The target was a STAS domain-containing protein from an Anaerolineae bacterium.

Target sequence: MPINIERLEPGIFRAECIGQLTIEDILARMREITALAEKSGDANWVLLADLTQSNKIPFDMKTLTNSANAAKSAAGYIFVNAPYVGQVIGNMLDKLSAKKFSFADSMEDGLAQAHGILAEFVSTNQ

Starting binder sequence: MSDLELYYEAVDAAVEQVRGPEDFEEVFELFRESLRRDGLEKFIPSVRRRLKRLFEEKLGITFDN

Modelled complex:
Amino acid sequence: MPINIERLEPGIFRAECIGQLTIEDILARMREITALAEKSGDANWVLLADLTQSNKIPFDMKTLTNSANAAKSAAGYIFVNAPYVGQVIGNMLDKLSAKKFSFADSMEDGLAQAHGILAEFVSTNQ
Amino acid sequence: MSDLELYYEAVDAAVEQVRGPEDFEEVFELFRESLRRDGLEKFIPSVRRRLKRLFEEKLGITFDN
């Protein structure tokens, strides 16, 4: 599987992104996270997209923006170890979508950011 | 906001991450792929012109084409 989903803790998911990613795989994994969050009772969640092993990251502006916005339970997205192309894409999505996209240089930093994002989102949307 | 205006906004955001002139083709390919998937191929020349202009401005250079 080019994208492997793991629930790290309540409200925090990791996507291990391997190799050449496709829009179709990204959309499928977004549905998977949404279903897992519902099954687990996670009212809100943050995704840590681990791009350490990624080679190609696709861009489809309207599709990715719409998918990010449509995930109402998503509090935000963090690109971990993003290559240059991932940084370009993440910054565009942060500017164009209704959701926060940010970056981390390690999973440890990403997890710390995820806790902050989730706490702020819950506080703002009570 | 029109589709072209949204793409111009995306171009402006992409330029924030520019490192050097060698990144131009890779970044442009992202937009070309996205425009084709959206059925907006007619905007490829306009998006390329804006991207090129903003790359040149940020880097202080002039591309050949």
């Amino acid at each position: 599987m080019p994208i492997n989903i793991e629930r790290l803790e309540p409200g925090i998911f990791r996507a291990e992104c391997i190799g050449q990613l496709t829009i179709e795989d990204i959309l499928a994994r977004m549905r998977e996270i949404t279903a897992l969050a519902e099954k687990s009772g996670d009212a809100n969640w943050v995704l840590l997209a681990d791009l350490t092993q990624s080679n190609k990251i696709p861009f489809d502006m309207k599709t990715l923006t719409n998918s990010a916005n449509a995930a109402k339970s998503a509090a935000g997205y963090i690109f971990v170890n993003a290559p240059y192309v991932g940084q370009v894409i993440g910054n565009m999505l942060d500017k164009l979508s209704a959701k926060k996209f940010s970056f981390a240089d390690s999973m440890e930093d990403g997890l710390a950011q995820a806790h902050g994002i989730l706490a702020e989102f819950v506080s703002t949307n009570q | 906001m029109s589709d072209l205006e949204l793409y111009y906004e995306a171009v402006d955001a992409a330029v924030e991450q520019v490192r050097g002139p060698e990144d131009f083709e890779e970044v442009f390919e992202l937009f070309r792929e996205s425009l084709r998937r959206d059925g907006l191929e007619k905007f490829i020349p306009s998006v390329r012109r804006r991207l090129k202009r903003l790359f040149e401005e940020k880097l202080g250079i002039t591309f050949d084409n």

All structures and binding outcomes were computed, and none was measured.

## Variant 1

Under Glu9→Lys, predicted binding to the target was better. This residue, in the binder's first helix, lay against target Leu96 both before and after, so the contacts did not explain the gain. The reversed charge may have suited the otherwise acidic helix. The variant became the running best.

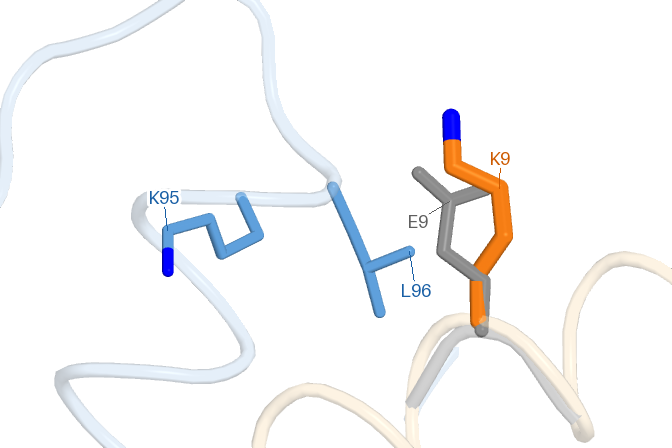
Glu9→Lys near target Lys95 and Leu96, with the old side chain gray, the new one orange and target residues blue. Only one of the repeated predictions is pictured each time, with dashes for its possible hydrogen bonds; the text follows the consensus of the predictions, so the two can differ.

## Variant 2

Asp23→Gln left the modelled binder no more or less sticky toward the target. In the second helix, both side chains rested on target Tyr84 and hydrogen-bonded to it, suggesting that this contact did not require a negative charge. Asp23 was retained.

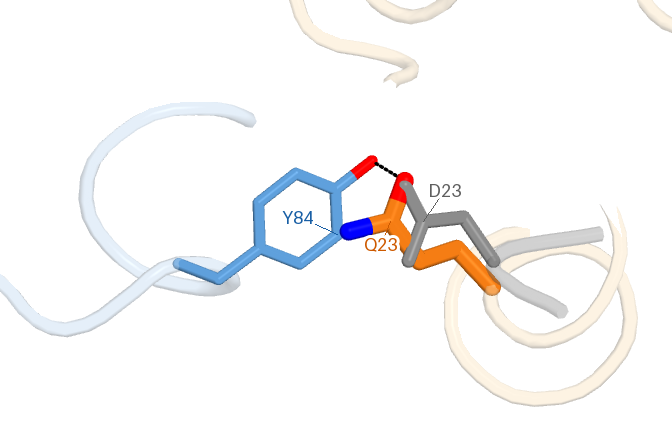
Asp23→Gln beside target Tyr84.

## Variant 3

Judged against the running best, the Val27→Leu + Leu30→Val variant's predicted hold was looser. In the second helix, position 27 shifted from target Tyr84 to Val88, while position 30 kept target Phe59 but lost Val85, Val88 and Ile89. Valine was probably too short to span this hydrophobic patch, although neither replacement was tested alone.

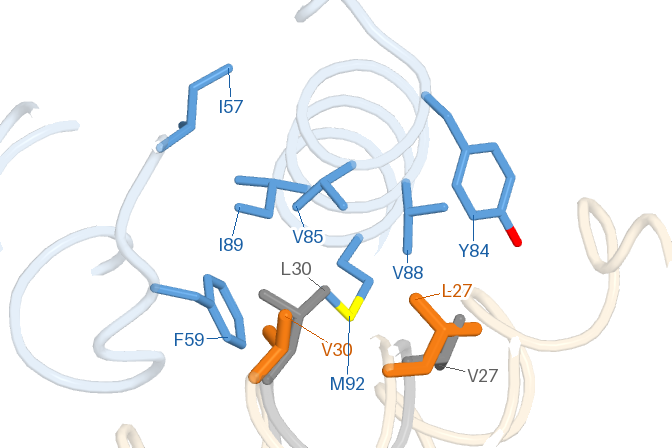
Val27→Leu + Leu30→Val among target Phe59, Tyr84, Val85, Val88 and Ile89.

## Variant 4

Computed binding with Ala13→Leu held about level. The larger first-helix residue kept target Met92 and Lys95 and reached Leu96, but lost its backbone hydrogen bond to Asn91. Binder Glu16 also lost its polar links to target Asn91 and Lys95, perhaps offsetting the added hydrophobic contact. The running best was unchanged.

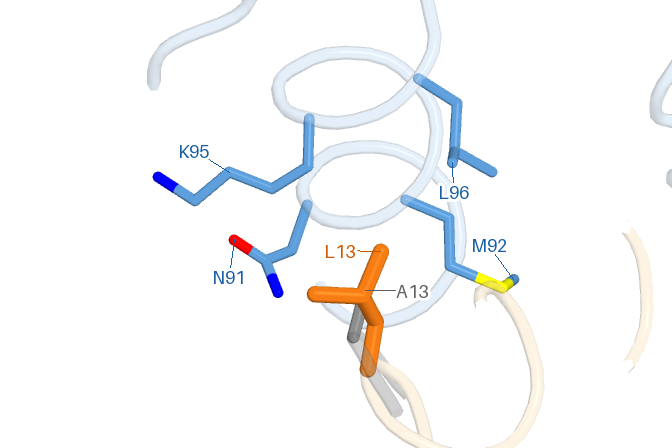
Ala13→Leu with target Asn91, Met92, Lys95 and Leu96.

## Variant 5

Under Arg19→Phe + Ser34→Asp, predicted binding was far worse. Binder Arg19, in a loop, had touched target Tyr84, while second-helix Ser34 had met target Phe59 and hydrogen-bonded to the Met61 backbone. The variant could not be placed reliably, so its contacts were unknown. An aspartate near target Asp60 may have been repelled, but the two effects could not be separated.

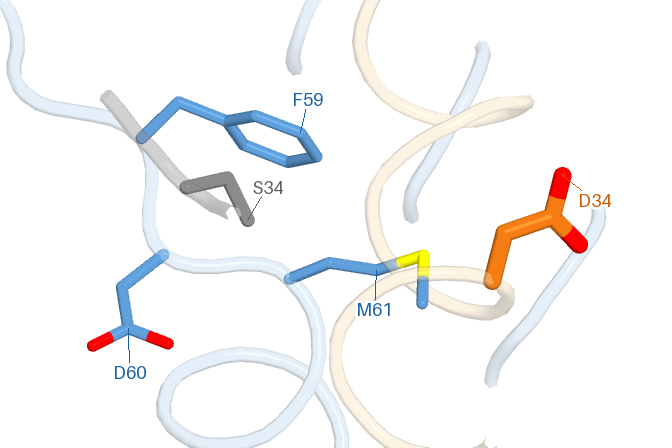
Ser34→Asp, overlaid on the earlier design's pose, with target Phe59, Asp60 and Met61.

## Variant 6

Gln17→Arg rendered the modelled binder much less sticky. This first-helix residue kept its backbone hydrogen bond to target Tyr84 and its contacts with Val88 and Asn91, and added Gln87 and Phe103. The contacts did not account for the loss; a long, charged side chain may have been costly to bury here.

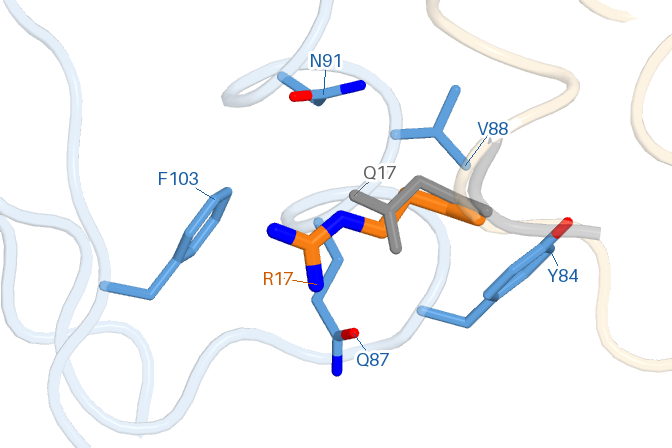
Gln17→Arg with target Tyr84, Gln87, Val88, Asn91 and Phe103.

## Variant 7

Relative to the running best, the Asp3→Leu variant's expected grip was looser. Early in the first helix, Asp3 had formed a salt bridge with target Lys62. Leucine still touched the lysine but could not pair with its charge, which probably caused the decline.

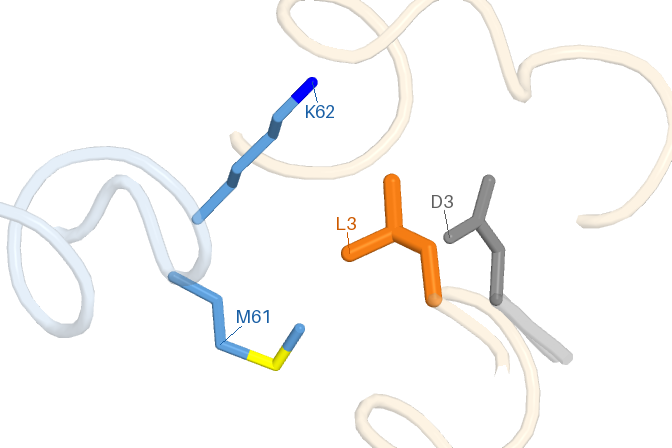
Asp3→Leu near target Met61 and Lys62.

## Variant 8

Predicted binding with Ala14→Phe + Ser34→Asn worsened sharply. First-helix position 14 exchanged target Met92 for Val88, while Asn34 hydrogen-bonded to the target backbone at Phe59 as well as Met61. Binder Glu16 and Asp23 lost their hydrogen bonds to target Asn91 and Tyr84, respectively. Either enlarged side chain may have disturbed the seating of the helices.

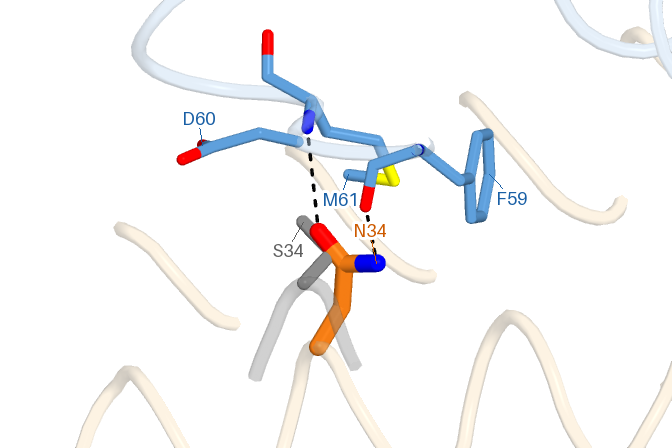
Ser34→Asn beside target Phe59, Asp60 and Met61.

## Variant 9

Under Gln17→Thr + Phe31→Trp, computed binding was far worse. The shorter Thr17 kept target Asn91 but lost Tyr84 and Val88. Second-helix Trp31 touched target Phe59 in addition to Met92, yet binder Leu30 lost target Ile89, and binder Ser34 lost its hydrogen bond. Reduced reach at 17, crowding at 31 or both could have been responsible.

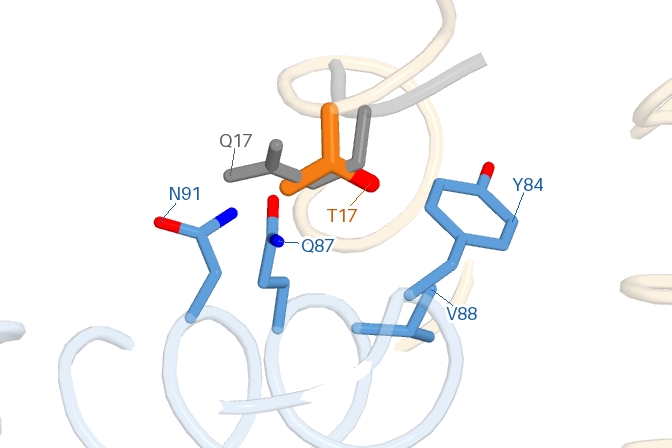
Gln17→Thr with target Tyr84, Gln87, Val88 and Asn91.

## Variant 10

Arg37→Glu + Leu40→Glu made the binder less sticky in the prediction. Second-helix Arg37 had lain against target Ile23 and Asp60; glutamate lost the former and brought a like charge close to the latter. Third-helix position 40, previously without a stable contact, gained a salt bridge to target Lys62, which apparently did not compensate.

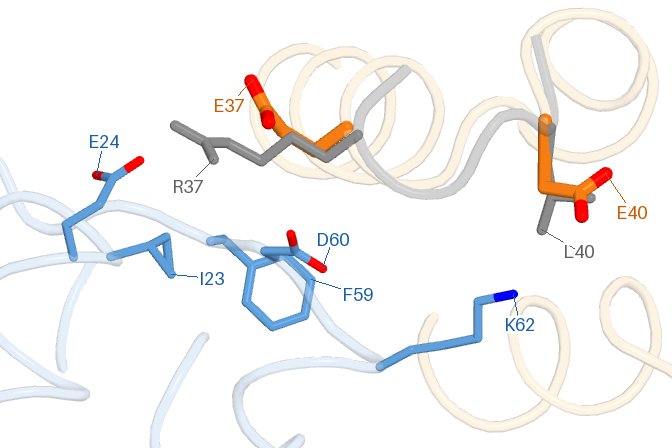
Arg37→Glu + Leu40→Glu with target Ile23, Glu24, Asp60 and Lys62.

## Variant 11

Compared with the running best, the Val27→Trp variant's modelled hold was looser. Tryptophan stayed on target Tyr84, but binder Glu26, Leu30 and Arg37 lost target Val85, Ile89 and Ile23, respectively. Although new hydrogen bonds appeared elsewhere, the bulky ring may have displaced the second helix.

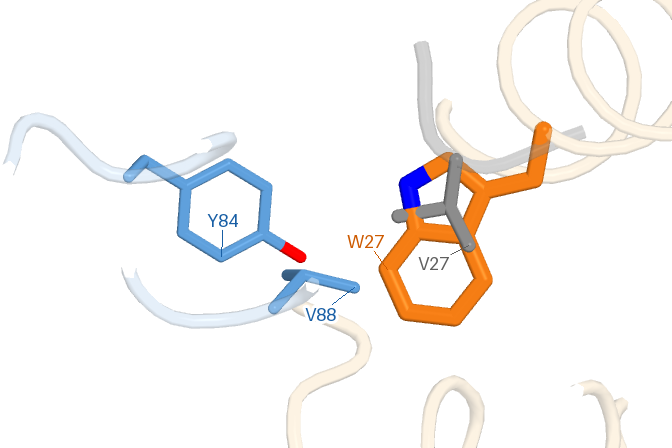
Val27→Trp beside target Tyr84 and Val88.

## Variant 12

Expected binding with Tyr7→Phe + Ala13→Val held roughly steady. First-helix Phe7 kept target Met61 and added Lys62, suggesting that the tyrosine hydroxyl was dispensable. Val13 retained target Met92 and Lys95 and touched Asn91 without the former backbone hydrogen bond. Neither replacement was kept.

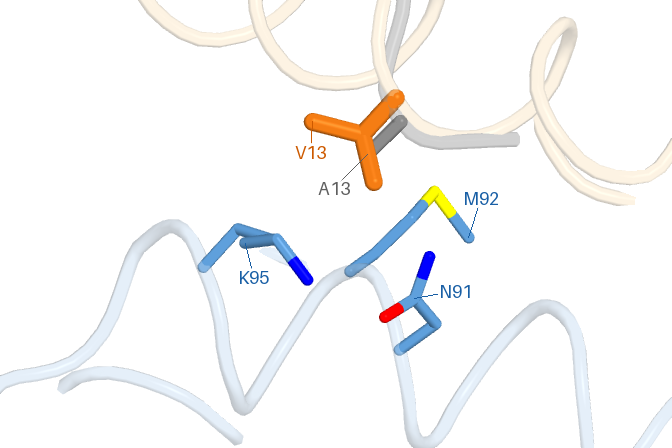
Ala13→Val with target Asn91, Met92 and Lys95.

## Variant 13

Under Gln17→Leu + Asp38→Glu, predicted binding was better. Leu17 preserved glutamine's contacts and added target Gln87. Second-helix Glu38 remained near the like charge of target Asp60 but now hydrogen-bonded to the backbone of Met61 and Lys62. Nonpolar packing at 17, longer reach at 38 or both may have helped. The pair joined Lys9 in the running best.

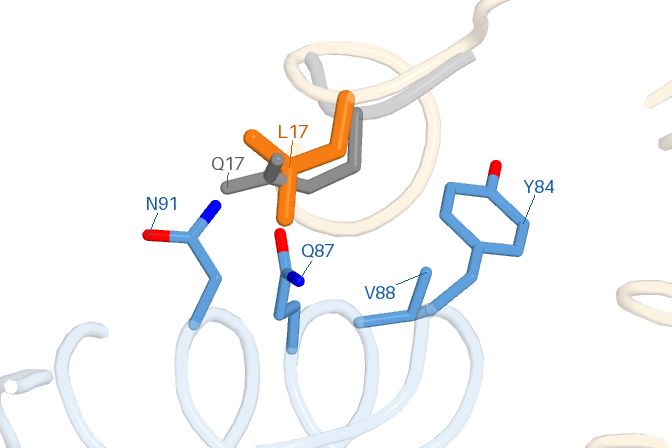
Gln17→Leu with target Tyr84, Gln87, Val88 and Asn91.

## Variant 14

Ser34→Phe rendered the modelled binder far less sticky. The ring touched target Phe59 and Asp60 but could not reproduce serine's hydrogen bond to the Met61 backbone. Binder Tyr7, Ala14 and Arg37 also lost contacts, suggesting that the added bulk disturbed both helices.

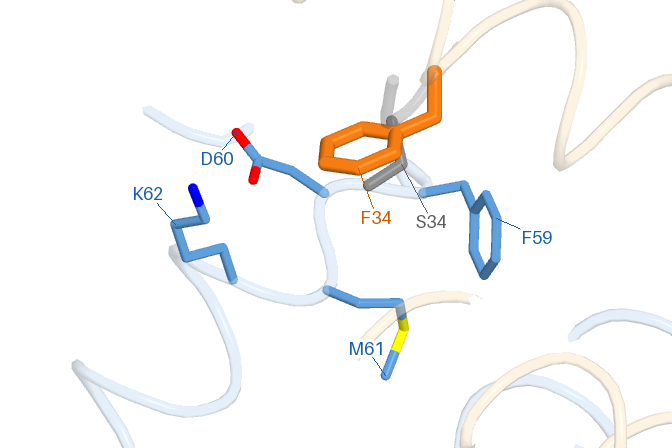
Ser34→Phe beside target Phe59, Asp60, Met61 and Lys62.

## Variant 15

Judged against the running best, the Glu33→Ala variant's predicted hold was neither firmer nor looser. This second-helix glutamate had only grazed target Lys56, Pro58 and Phe59, and alanine still brushed Phe59, so there was probably little to lose. Glu33 was retained.

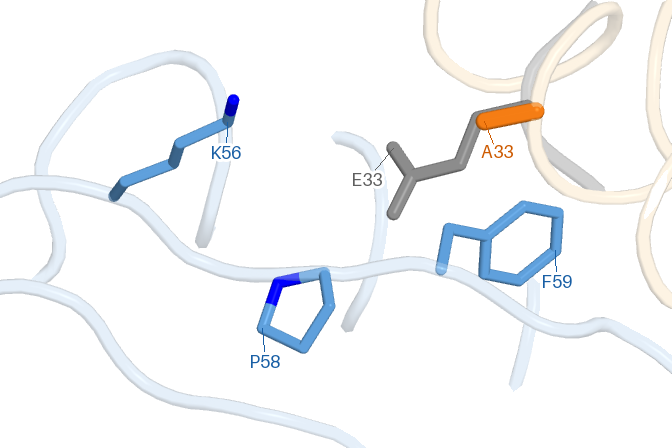
Glu33→Ala near target Lys56, Pro58 and Phe59.

## Variant 16

Computed binding with Ser34→Ile worsened greatly. Isoleucine kept target Phe59 but lost the hydrogen bond to the Met61 backbone, and binder Arg37 lost its salt bridge to target Glu24. A branched, nonpolar side chain appeared poorly matched to this stretch of polar backbone.

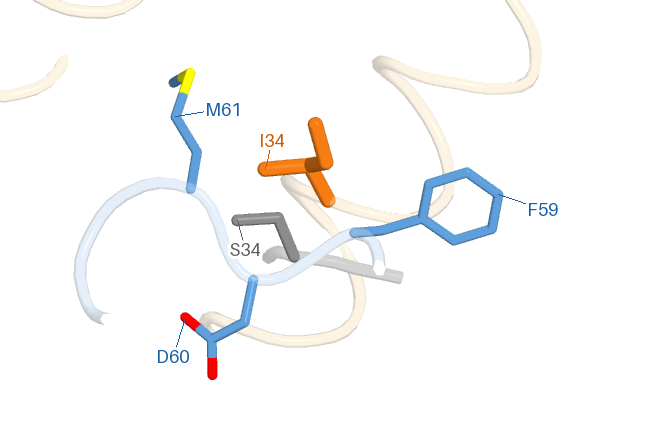
Ser34→Ile beside target Phe59, Asp60 and Met61.

## Variant 17

Under Ala10→Arg + Ser34→Ala, predicted binding was far worse. First-helix position 10 extended from target Met92 to Met61 and Leu96, while Ala34 kept target Phe59 without the hydrogen bond. Binder Asp3 lost its salt bridge, and binder Tyr7 and Ala14 lost their methionine contacts. Arginine's bulk and the missing hydroxyl were both plausible causes.

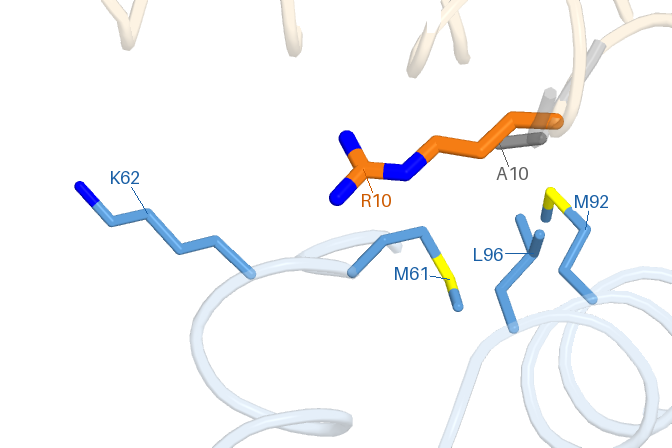
Ala10→Arg with target Met61, Lys62, Met92 and Leu96.

## Variant 18

Leu17→Ala left the binder much less sticky in the prediction. Alanine still touched target Gln87 and Val88 but lost Asn91 and the backbone hydrogen bond to Tyr84. Binder Ala13 and Glu16 also lost their hydrogen bonds to target Asn91, suggesting that leucine had helped to seat this end of the helix.

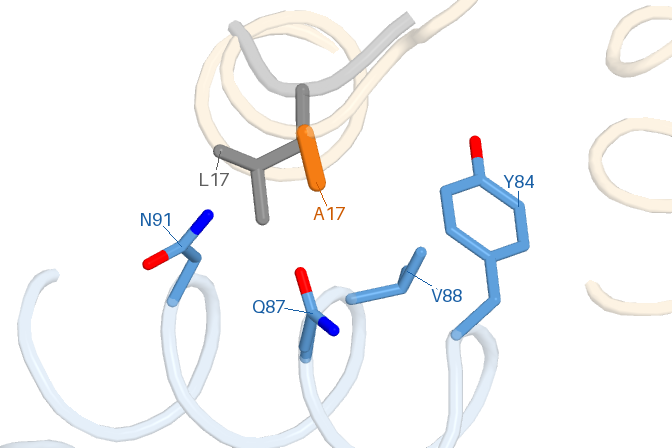
Leu17→Ala with target Tyr84, Gln87, Val88 and Asn91.

## Final design and target preferences

The best design was variant 13, carrying Glu9→Lys + Gln17→Leu + Asp38→Glu. Its interface was modelled with confidence, and its predicted binding was far better than the starting design's.

Final binder sequence: MSDLELYYKAVDAAVELVRGPEDFEEVFELFRESLRREGLEKFIPSVRRRLKRLFEEKLGITFDN

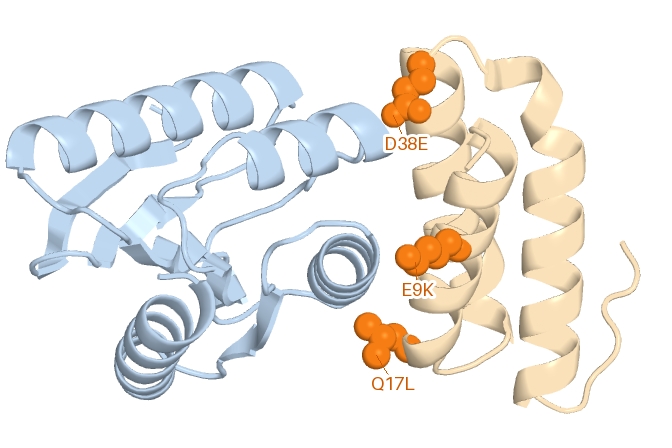
The final complex, with the target pale blue, the binder pale orange and side chains that differ from the start as orange spheres.

The predictions favored two helices covering the target's hydrophobic surface, with binder Leu30 spanning target Phe59, Val85, Val88 and Ile89, and binder Ala10, Ala14 and Phe31 meeting target Met92. They favored an uncharged, medium-length side chain at binder position 17 (leucine or glutamine), a compact valine at 27 and lysine over glutamate at 9.

Along the target's Phe59–Lys62 stretch, they favored polar partners on the binder: a small serine at 34 and a glutamate at 38 bonding to the backbone, though the latter was tested only with Leu17. Binder Asp3 complemented target Lys62, and binder Arg37 complemented target Glu24 and Asp60. Binder positions 7, 13, 23 and 33 tolerated the replacements tried.

The predictions argued against arginine or alanine at binder position 17, tryptophan at 27 and loss of the acid at 3. Paired replacements also cast doubt on enlarging 10, 14 or 31, shortening 30 and reversing the charge at 37. Most consistently, they favored keeping Ser34, since every variant lacking it was predicted to bind far worse.